# Side-chain substitutions in a nanobody against an Amphi-Trp domain protein

The target is an Amphi-Trp domain-containing protein from a SAR202 cluster bacterium, and the sequence shown may be just one of its domains. The binding site is mostly helical, with neighboring strands, and mixes hydrophobic side chains with polar and charged ones.

Target sequence: MNTSDSNEKSKVDSEFQKYSLVGSPFKDQLKELDRLIEKTKSGTNIQIETDQENLIAIAPMKAMQGKLKCSISKSETNNWLLKLKIN

Starting nanobody (VHH): EVQLVESGGGLVQAGGSLRLFCAASGFPISDDAVAWLRQAPGKRREWVALINIGGSTQYADSVKDRFTISRDNAKNTVSLQMNSLKPEDTAIYFCARVDSSFRVLWGQGTQVTVSS

Here is the predicted structure of the unmutated complex.
């Protein structure tokens, strides 16, 4: 049976590794954001779901300091998605 | 006590301009990064613009080239000049300060309504 993972070669630049921080305390979310920013600098595109409104103010600042692009949108669960990638 | 207060909102026709102000009291605005965010009806807050401690700026793609964030240290304010306004810019606009310990202080918001 053939699976639906054909064309994997053409998905390199749109692939995001997905993380959810929903439900974690703010301090733990901030720590994890820092770790995921470092992972993004290594060349991995990262998507983060968060329920913390303060992170929406913080993440663009931290991304700018790390020369990353950060975009923010609504998640399917009515939280926020932070998308991080190299500029 | 520390506080941020937004002002300058109002009703404007599409294509028009408004200037919003974010006034800081109890701390110097120059020491912190300041962002503008907005919340449209039925939506969650979205990021709009940022001015960093060193004065560098960044904008969301949806407002780039139409909005300008600037800081006036003498008046202890950050402003958002909004040009070429569109109905989709209708929202409550909030300023937020992020200090060196990543504590966030939010203002109460100012309403901007853009009519077609």
């Amino acid at each position: 049976m053939n699976t639906s993972d054909s064309n994997e070669k053409s998905k390199v630049d749109s692939e995001f590794q997905k993380y959810s921080l929903v439900g974690s305390p703010f301090k733990d979310q901030l720590k994890e954001l820092d770790r995921l920013i470092e992972k993004t600098k290594s060349g991995t595109n990262i998507q983060i779901e968060t329920d913390q409104e303060n992170l929406i103010a913080i993440a663009p600042m931290k991304a700018m300091q790390g020369k990353l692009k950060c975009s923010i949108s609504k998640s399917e669960t009515n939280n926020w998605l932070l998308k991080l990638k190299i500029n | 006590e520390v506080q941020l207060v937004e002002s300058g909102g109002g009703l404007v026709q599409a294509g028009g301009s408004l200037r919003l102000f974010c006034a800081a009291s109890g701390f110097p605005i120059s020491d912190d990064a300041v962002a503008w965010l907005r919340q449209a009806p039925g939506k969650r807050r979205e990021w709009v613009a940022l001015i960093n401690i060193g004065g560098s700026t960044q904008y969301a793609d949806s407002v780039k080239d139409r909005f300008t964030i600037s800081r006036d240290n003498a008046k202890n304010t950050v402003s958002l000049q909004m040009n070429s306004l569109k109905p989709e810019d209708t929202a409550i606009y909030f300023c937020a300060r992020v200090d060196s310990s990543f504590r966030v202080l939010w203002g109460q918001g100012t309403q901007v309504t853009v009519s077609s």

Nothing here comes from experiment, since structures and binding outcomes alike are computed. Residues are numbered sequentially along each chain, without an antibody numbering scheme. Substitutions are always in the nanobody, and each candidate is compared with the baseline, the best design up to that point.

## 1. Position 102

With isoleucine in place of Phe102, predicted affinity is essentially unchanged, so the starting design remains the baseline. Phenylalanine in this CDR3 position lies against the target's Leu30, Ile58, Met61 and Lys62. Isoleucine keeps all but Met61, while the nanobody's Asn52 picks up target Met64. An aromatic ring seems dispensable here.

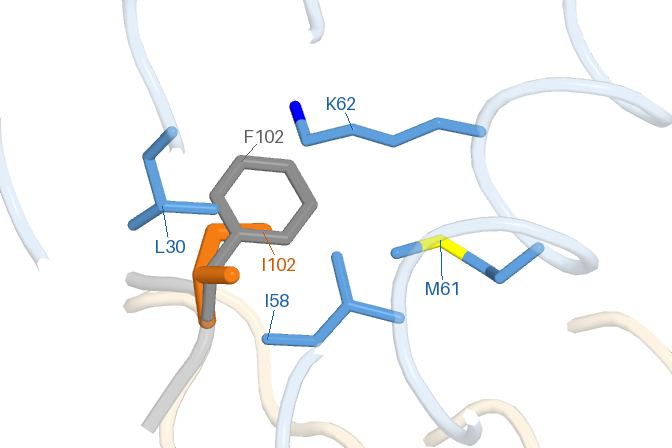
Isoleucine in place of Phe102 beside target Leu30, Ile58, Met61 and Lys62, with the old side chain gray, the new one orange and target residues blue. Here and below, any dashes link polar atoms that lie close in one sampled model; the text goes by what most predictions agree on, which may be fewer bonds.

## 2. Positions 58 and 102

Aspartate in place of Gln58, with tyrosine in place of Phe102, is predicted to bind better and becomes the baseline. Tyrosine keeps the ring's contacts and adds a hydrogen bond to target Lys62. In CDR2, aspartate touches target Met64 as glutamine did, and the nanobody's Asn52 joins it there. The hydrogen bond may help, but neither substitution can be credited alone.

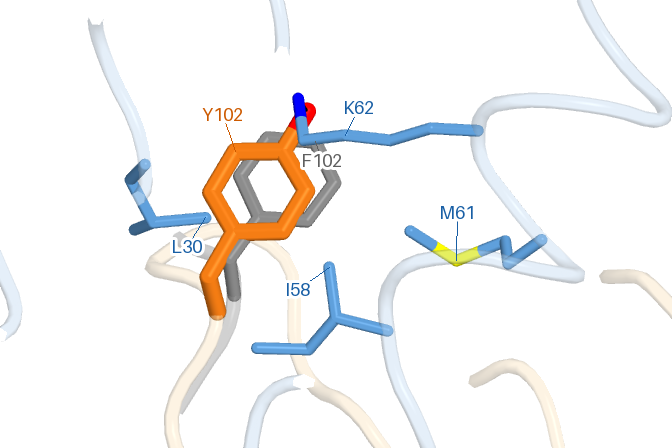
Tyrosine in place of Phe102, with target Leu30, Ile58, Met61 and Lys62.

## 3. Positions 57 and 104

Phenylalanine in place of Thr57 and histidine in place of Val104 come out far behind in the prediction, and neither is kept. No reliable bound arrangement emerges, so the new contacts are unknown. Thr57 only grazes target Met64, whereas Val104 in CDR3 nestles against the target's Asn54, Ala57 and Ile58. A larger, polar ring may fit poorly there, though the phenylalanine could also be responsible.

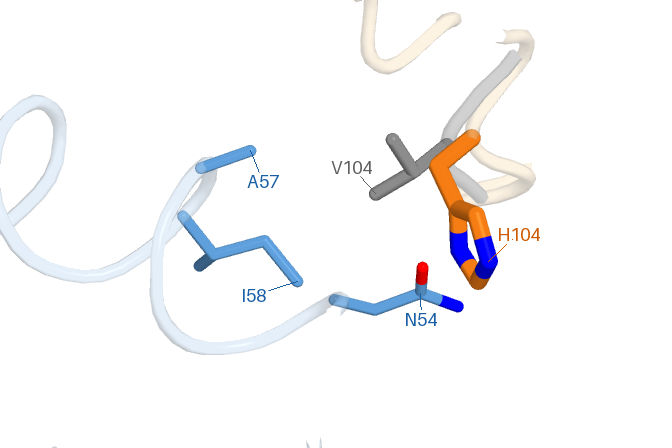
Histidine in place of Val104, overlaid on the earlier design's pose, with target Asn54, Ala57 and Ile58.

## 4. Positions 56 and 58

Asparagine in place of Ser56, with glutamate in place of Asp58, is computed to be about neutral, and the baseline stands. Both sit in CDR2 near target Met64. Position 56 still only brushes it, and position 58 still rests against it. Either both changes matter little or their effects cancel.

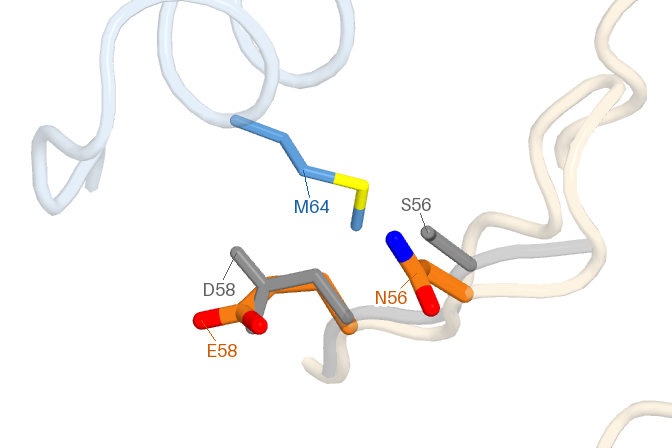
Glutamate in place of Asp58 and asparagine in place of Ser56, with target Met64.

## 5. Position 98

Predicted affinity rises with isoleucine in place of Val98, which is carried forward. Both side chains reach from CDR3 to the target's Ala57, Ile58 and Met61. Isoleucine keeps valine's branched, nonpolar character and adds a carbon, so it probably fills this hydrophobic patch more completely without needing new partners.

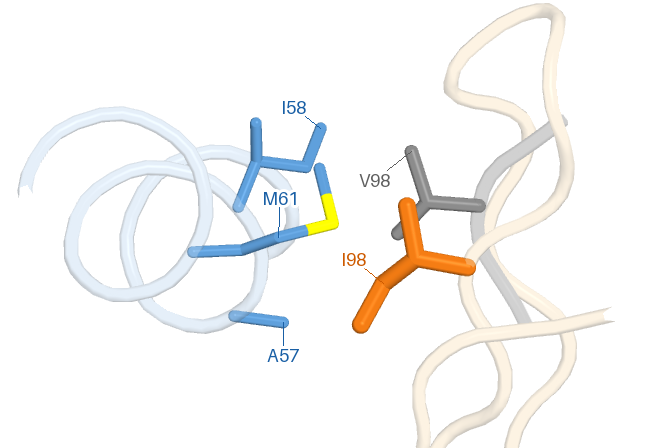
Isoleucine in place of Val98, with target Ala57, Ile58 and Met61.

## 6. Positions 33 and 50

Isoleucine in place of Ala33 and phenylalanine in place of Leu50 are together predicted to destabilize the complex, so the baseline holds. Position 33, in CDR1, still touches target Met61. Position 50, in CDR2, adds target Pro60 to Met61 and Met64.

Elsewhere, the nanobody's Leu37 gains target Ala57, but its Ile98 loses Met61, its Asn52 loses Met64, and its Arg44 loses a hydrogen bond to target Asn79. Extra bulk around Met61 may displace neighboring contacts.

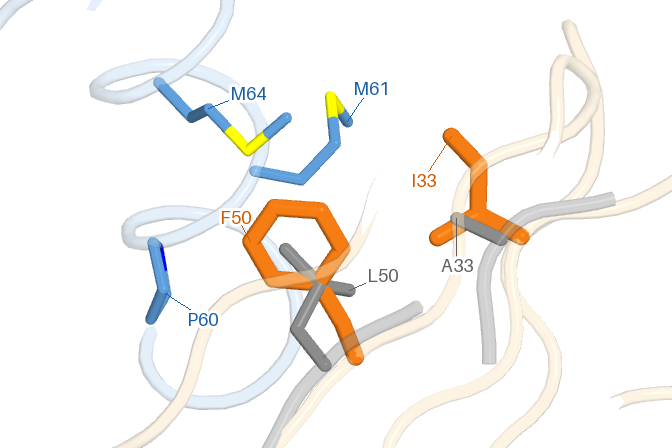
Phenylalanine in place of Leu50 and isoleucine in place of Ala33, with target Pro60, Met61 and Met64.

## 7. Positions 102 and 104

With arginine in place of Tyr102 and isoleucine in place of Val104, predicted affinity falls steeply, and both are dropped. Arginine forms a salt bridge with target Asp34, but gives up packing on Met61 and Lys62 and the hydrogen bond to Lys62, whose positive charge now lies near its own.

Isoleucine keeps target Asn54 but loses Ile58. The nanobody's Ile98 and Trp106 lose target Ala57 and Glu53, respectively, although its Leu37 gains Ala57. Repulsion and disturbed packing could each outweigh the salt bridge.

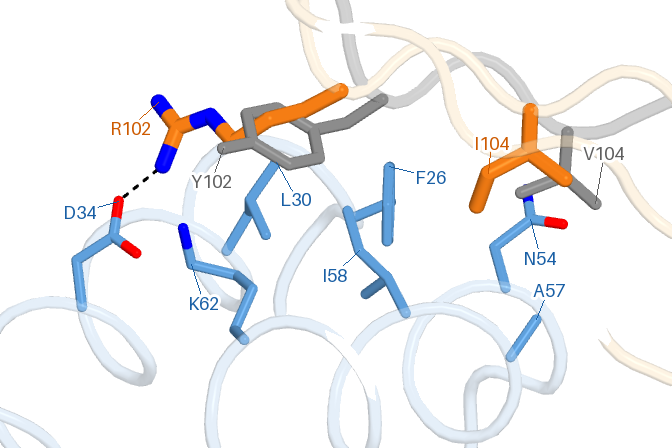
Arginine in place of Tyr102 and isoleucine in place of Val104, amid target residues including Leu30, Asp34, Asn54, Ile58 and Lys62.

## 8. Position 58

On its own, glutamate in place of Asp58 is computed to be unfavorable and is not retained. Either acid touches target Met64, but the hydrogen bond from the nanobody's Arg44 to target Asn79 disappears. The charge is identical, so the longer side chain may shift how the nanobody sits, though the local contacts do not show how.

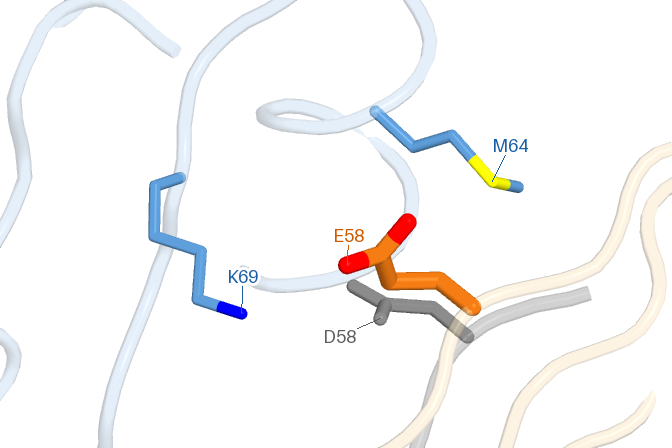
Glutamate in place of Asp58, with target Met64 and Lys69.

## 9. Positions 32 and 56

Tyrosine in place of Asp32, with asparagine in place of Ser56, comes out ahead in the prediction and becomes the baseline. Asparagine now settles against target Met64, which serine only skimmed, and the nanobody's Val104 gains target Ala57. Position 32, in CDR1, makes no lasting target contact before or after. Closer packing may explain the gain, but removing a negative charge at 32 could contribute indirectly.

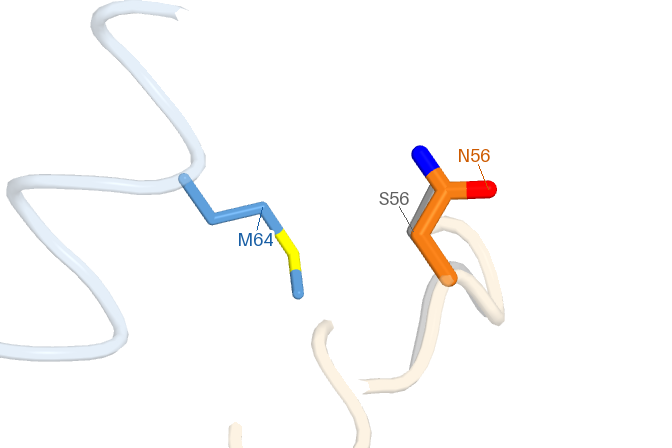
Asparagine in place of Ser56, with target Met64.

## 10. Positions 98 and 102

Tyrosine in place of Ile98 and valine in place of Tyr102 are predicted to bind much worse, leaving the baseline as it is. Tyr98 keeps the target's Ile58 and Met61 but trades Ala57 for Lys62, and the nanobody's Val104 also loses Ala57. Val102 retains only target Leu30. The large ring at 98 may disrupt close packing against the helix, although the substitutions cannot be separated.

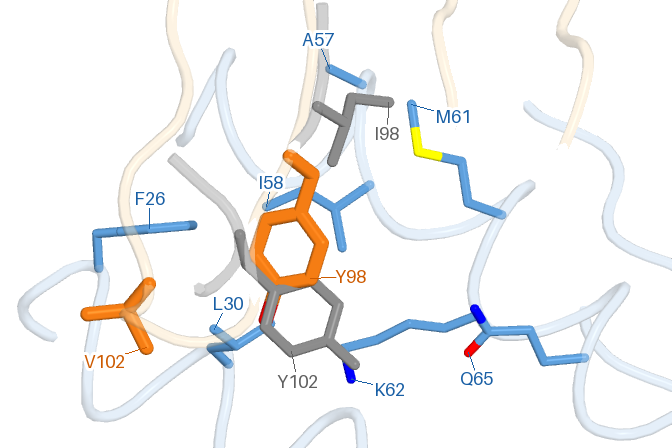
Valine in place of Tyr102 and tyrosine in place of Ile98, amid target residues including Leu30, Ala57, Ile58, Met61 and Lys62.

## 11. Position 52

Lysine in place of Asn52 is predicted to destabilize the complex severely and is discarded. This CDR2 position still touches target Met64, and the nanobody's Asp58 now does too. However, its Ala33 loses Met61, its Asn56 loses Met64, and its Arg44 loses the hydrogen bond to Asn79. A long, charged side chain seems ill suited to this methionine-rich surface.

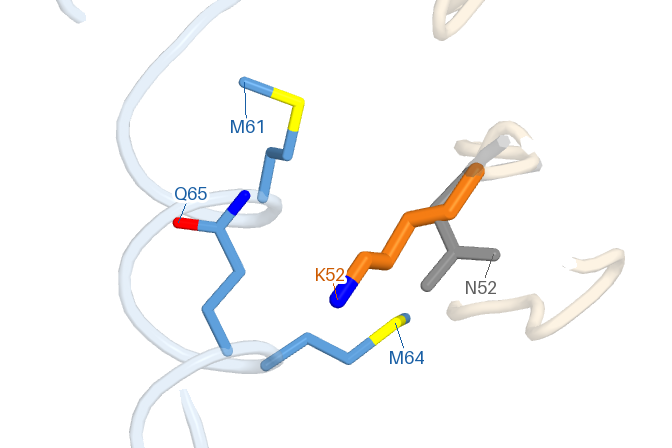
Lysine in place of Asn52, with target Met61, Met64 and Gln65.

## 12. Positions 50 and 52

Predicted affinity falls with phenylalanine in place of Leu50 and methionine in place of Asn52, so neither is kept. Leucine already reaches the target's Pro60, Met61 and Met64 in this baseline, and the ring adds no partner. Methionine leaves Met64 for target Met61 and Gln65.

The nanobody's Ala33 loses Met61, its Trp47 loses Ile72, and its Arg44 touches Lys74 but loses the Asn79 hydrogen bond. Crowding is again a plausible cause.

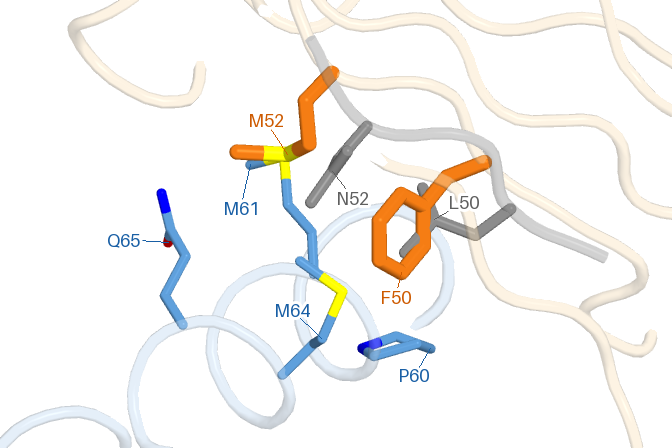
Phenylalanine in place of Leu50 and methionine in place of Asn52, with target Pro60, Met61, Met64 and Gln65.

## 13. Positions 57 and 104

Serine in place of Thr57, with aspartate in place of Val104, is computed to be highly unfavorable, and the baseline stays. The complex cannot be modelled with confidence. Serine is a mild change at a peripheral position, so aspartate is the likelier cause. Pressing a charge against the target's Ala57 and Ile58 would strip away its water with little compensation.

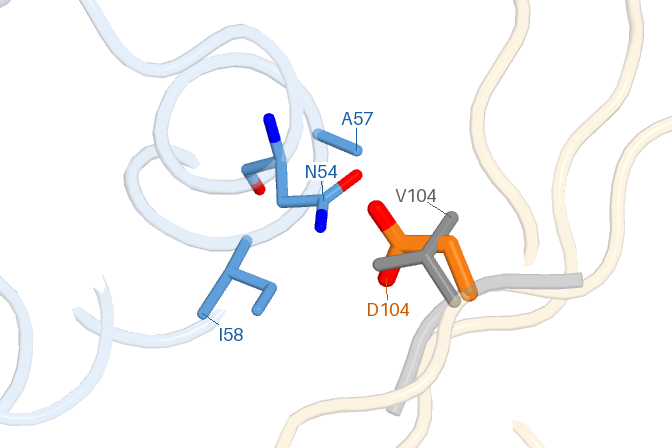
Aspartate in place of Val104, with target Asn54, Ala57 and Ile58.

## 14. Positions 58 and 98

Tryptophan in place of Asp58 and valine in place of Ile98 come out far behind in the prediction and are set aside. In this baseline Asp58 forms a salt bridge with target Lys69, which tryptophan exchanges for contact with Met64. Valine keeps target Met61 but loses Ala57 and Ile58.

The nanobody's Leu50 and Asn56 both lose Met64, and its Arg44 loses the Asn79 hydrogen bond. Both the lost charge pair and the thinner packing probably matter.

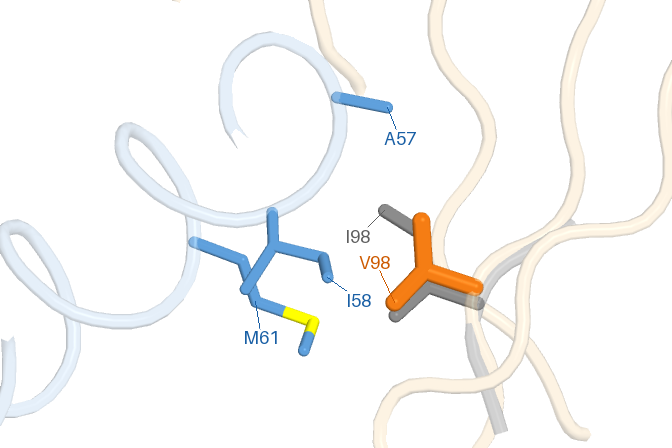
Valine in place of Ile98, with target Ala57, Ile58 and Met61.

## 15. Position 102

Glycine in place of Tyr102 leaves predicted affinity about level, and tyrosine stays in the baseline. Glycine only grazes the target's Phe26, Leu30 and Ile58, the Lys62 hydrogen bond is gone, and the nanobody's Asn56 loses target Met64. The contacts do not explain this tolerance. It suggests that the ring contributes less than it appears to, and that the loss in candidate 10 may owe more to position 98.

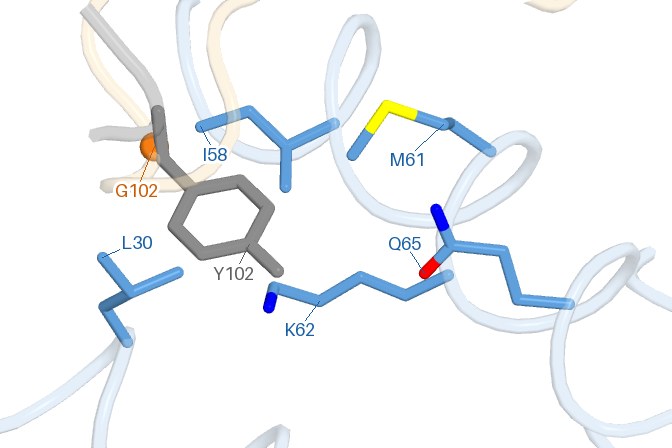
Glycine in place of Tyr102, with target Leu30, Ile58, Met61, Lys62 and Gln65.

## 16. Positions 59 and 104

With tryptophan in place of Tyr59 and tryptophan in place of Val104, predicted affinity falls sharply, and the baseline is retained. No dependable binding geometry results. Tyr59, in CDR2, lies only at the fringe of target Lys69. Val104 fits against the target's Asn54, Ala57 and Ile58, where an indole ring is probably too large, though the change at 59 may share responsibility.

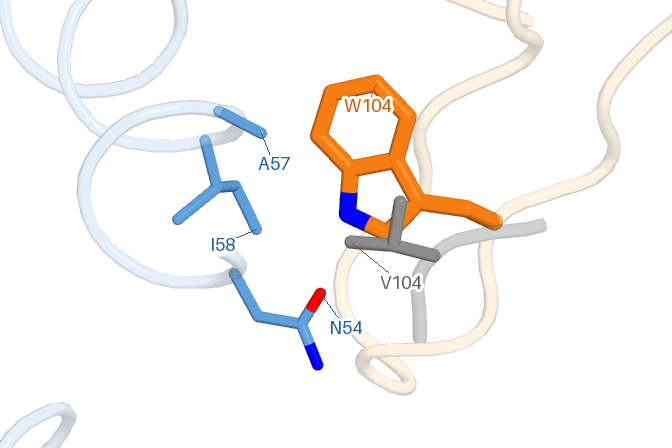
Tryptophan in place of Val104, with target Asn54, Ala57 and Ile58.

## The resulting design

The best design overall is candidate 9, which carries Tyr32, Asn56, Asp58, Ile98 and Tyr102. It is predicted to bind far better than the starting nanobody, and its interface is modelled with confidence.

Final sequence: EVQLVESGGGLVQAGGSLRLFCAASGFPISDYAVAWLRQAPGKRREWVALINIGGNTDYADSVKDRFTISRDNAKNTVSLQMNSLKPEDTAIYFCARIDSSYRVLWGQGTQVTVSS

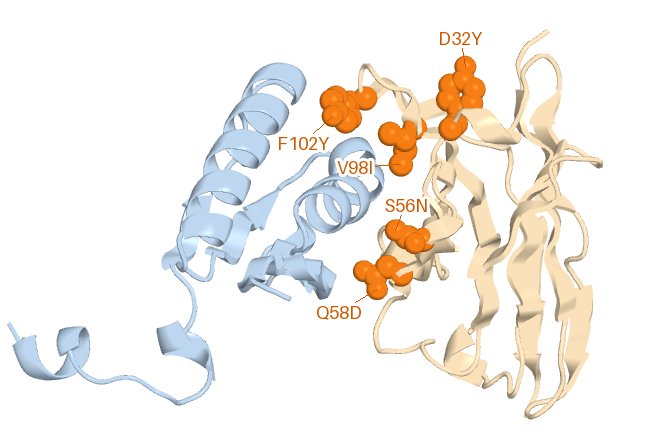
The whole final complex, with the target pale blue, the nanobody pale orange and side chains that differ from the start as orange spheres.

## What this target wants from a binder

The predictions favor compact hydrophobic side chains against the target's Ala57, Ile58 and Met61. Isoleucine at nanobody position 98 is the one improvement shown in isolation. Valine appears to suit 104, since every replacement fares much worse, although each comes with a second substitution. Position 102 is more forgiving: tyrosine offers packing and a hydrogen bond, yet glycine does about as well.

Around the target's Pro60, Met61 and Met64, they favor modest size, with alanine at nanobody position 33, leucine at 50, and asparagine at 52 and 56. At 58 they favor the short acid aspartate, which can pair with target Lys69.

The framework supplies the rest of the modelled interface, though it is never varied. Its Leu37 covers target Ile56, and its Trp47 covers Pro60 and Ile72. Its Arg45 pairs with target Glu53 and makes a backbone hydrogen bond to Trp80, while its Arg44 hydrogen-bonds to Asn78 and Asn79, and its Trp106 to Asn54.

The predictions argue against lysine at nanobody position 52 and glutamate at 58. Less certainly, they disfavor extra bulk at 33 and 50, rings at 98 and 104, a charge at 104, and a positive charge near target Lys62.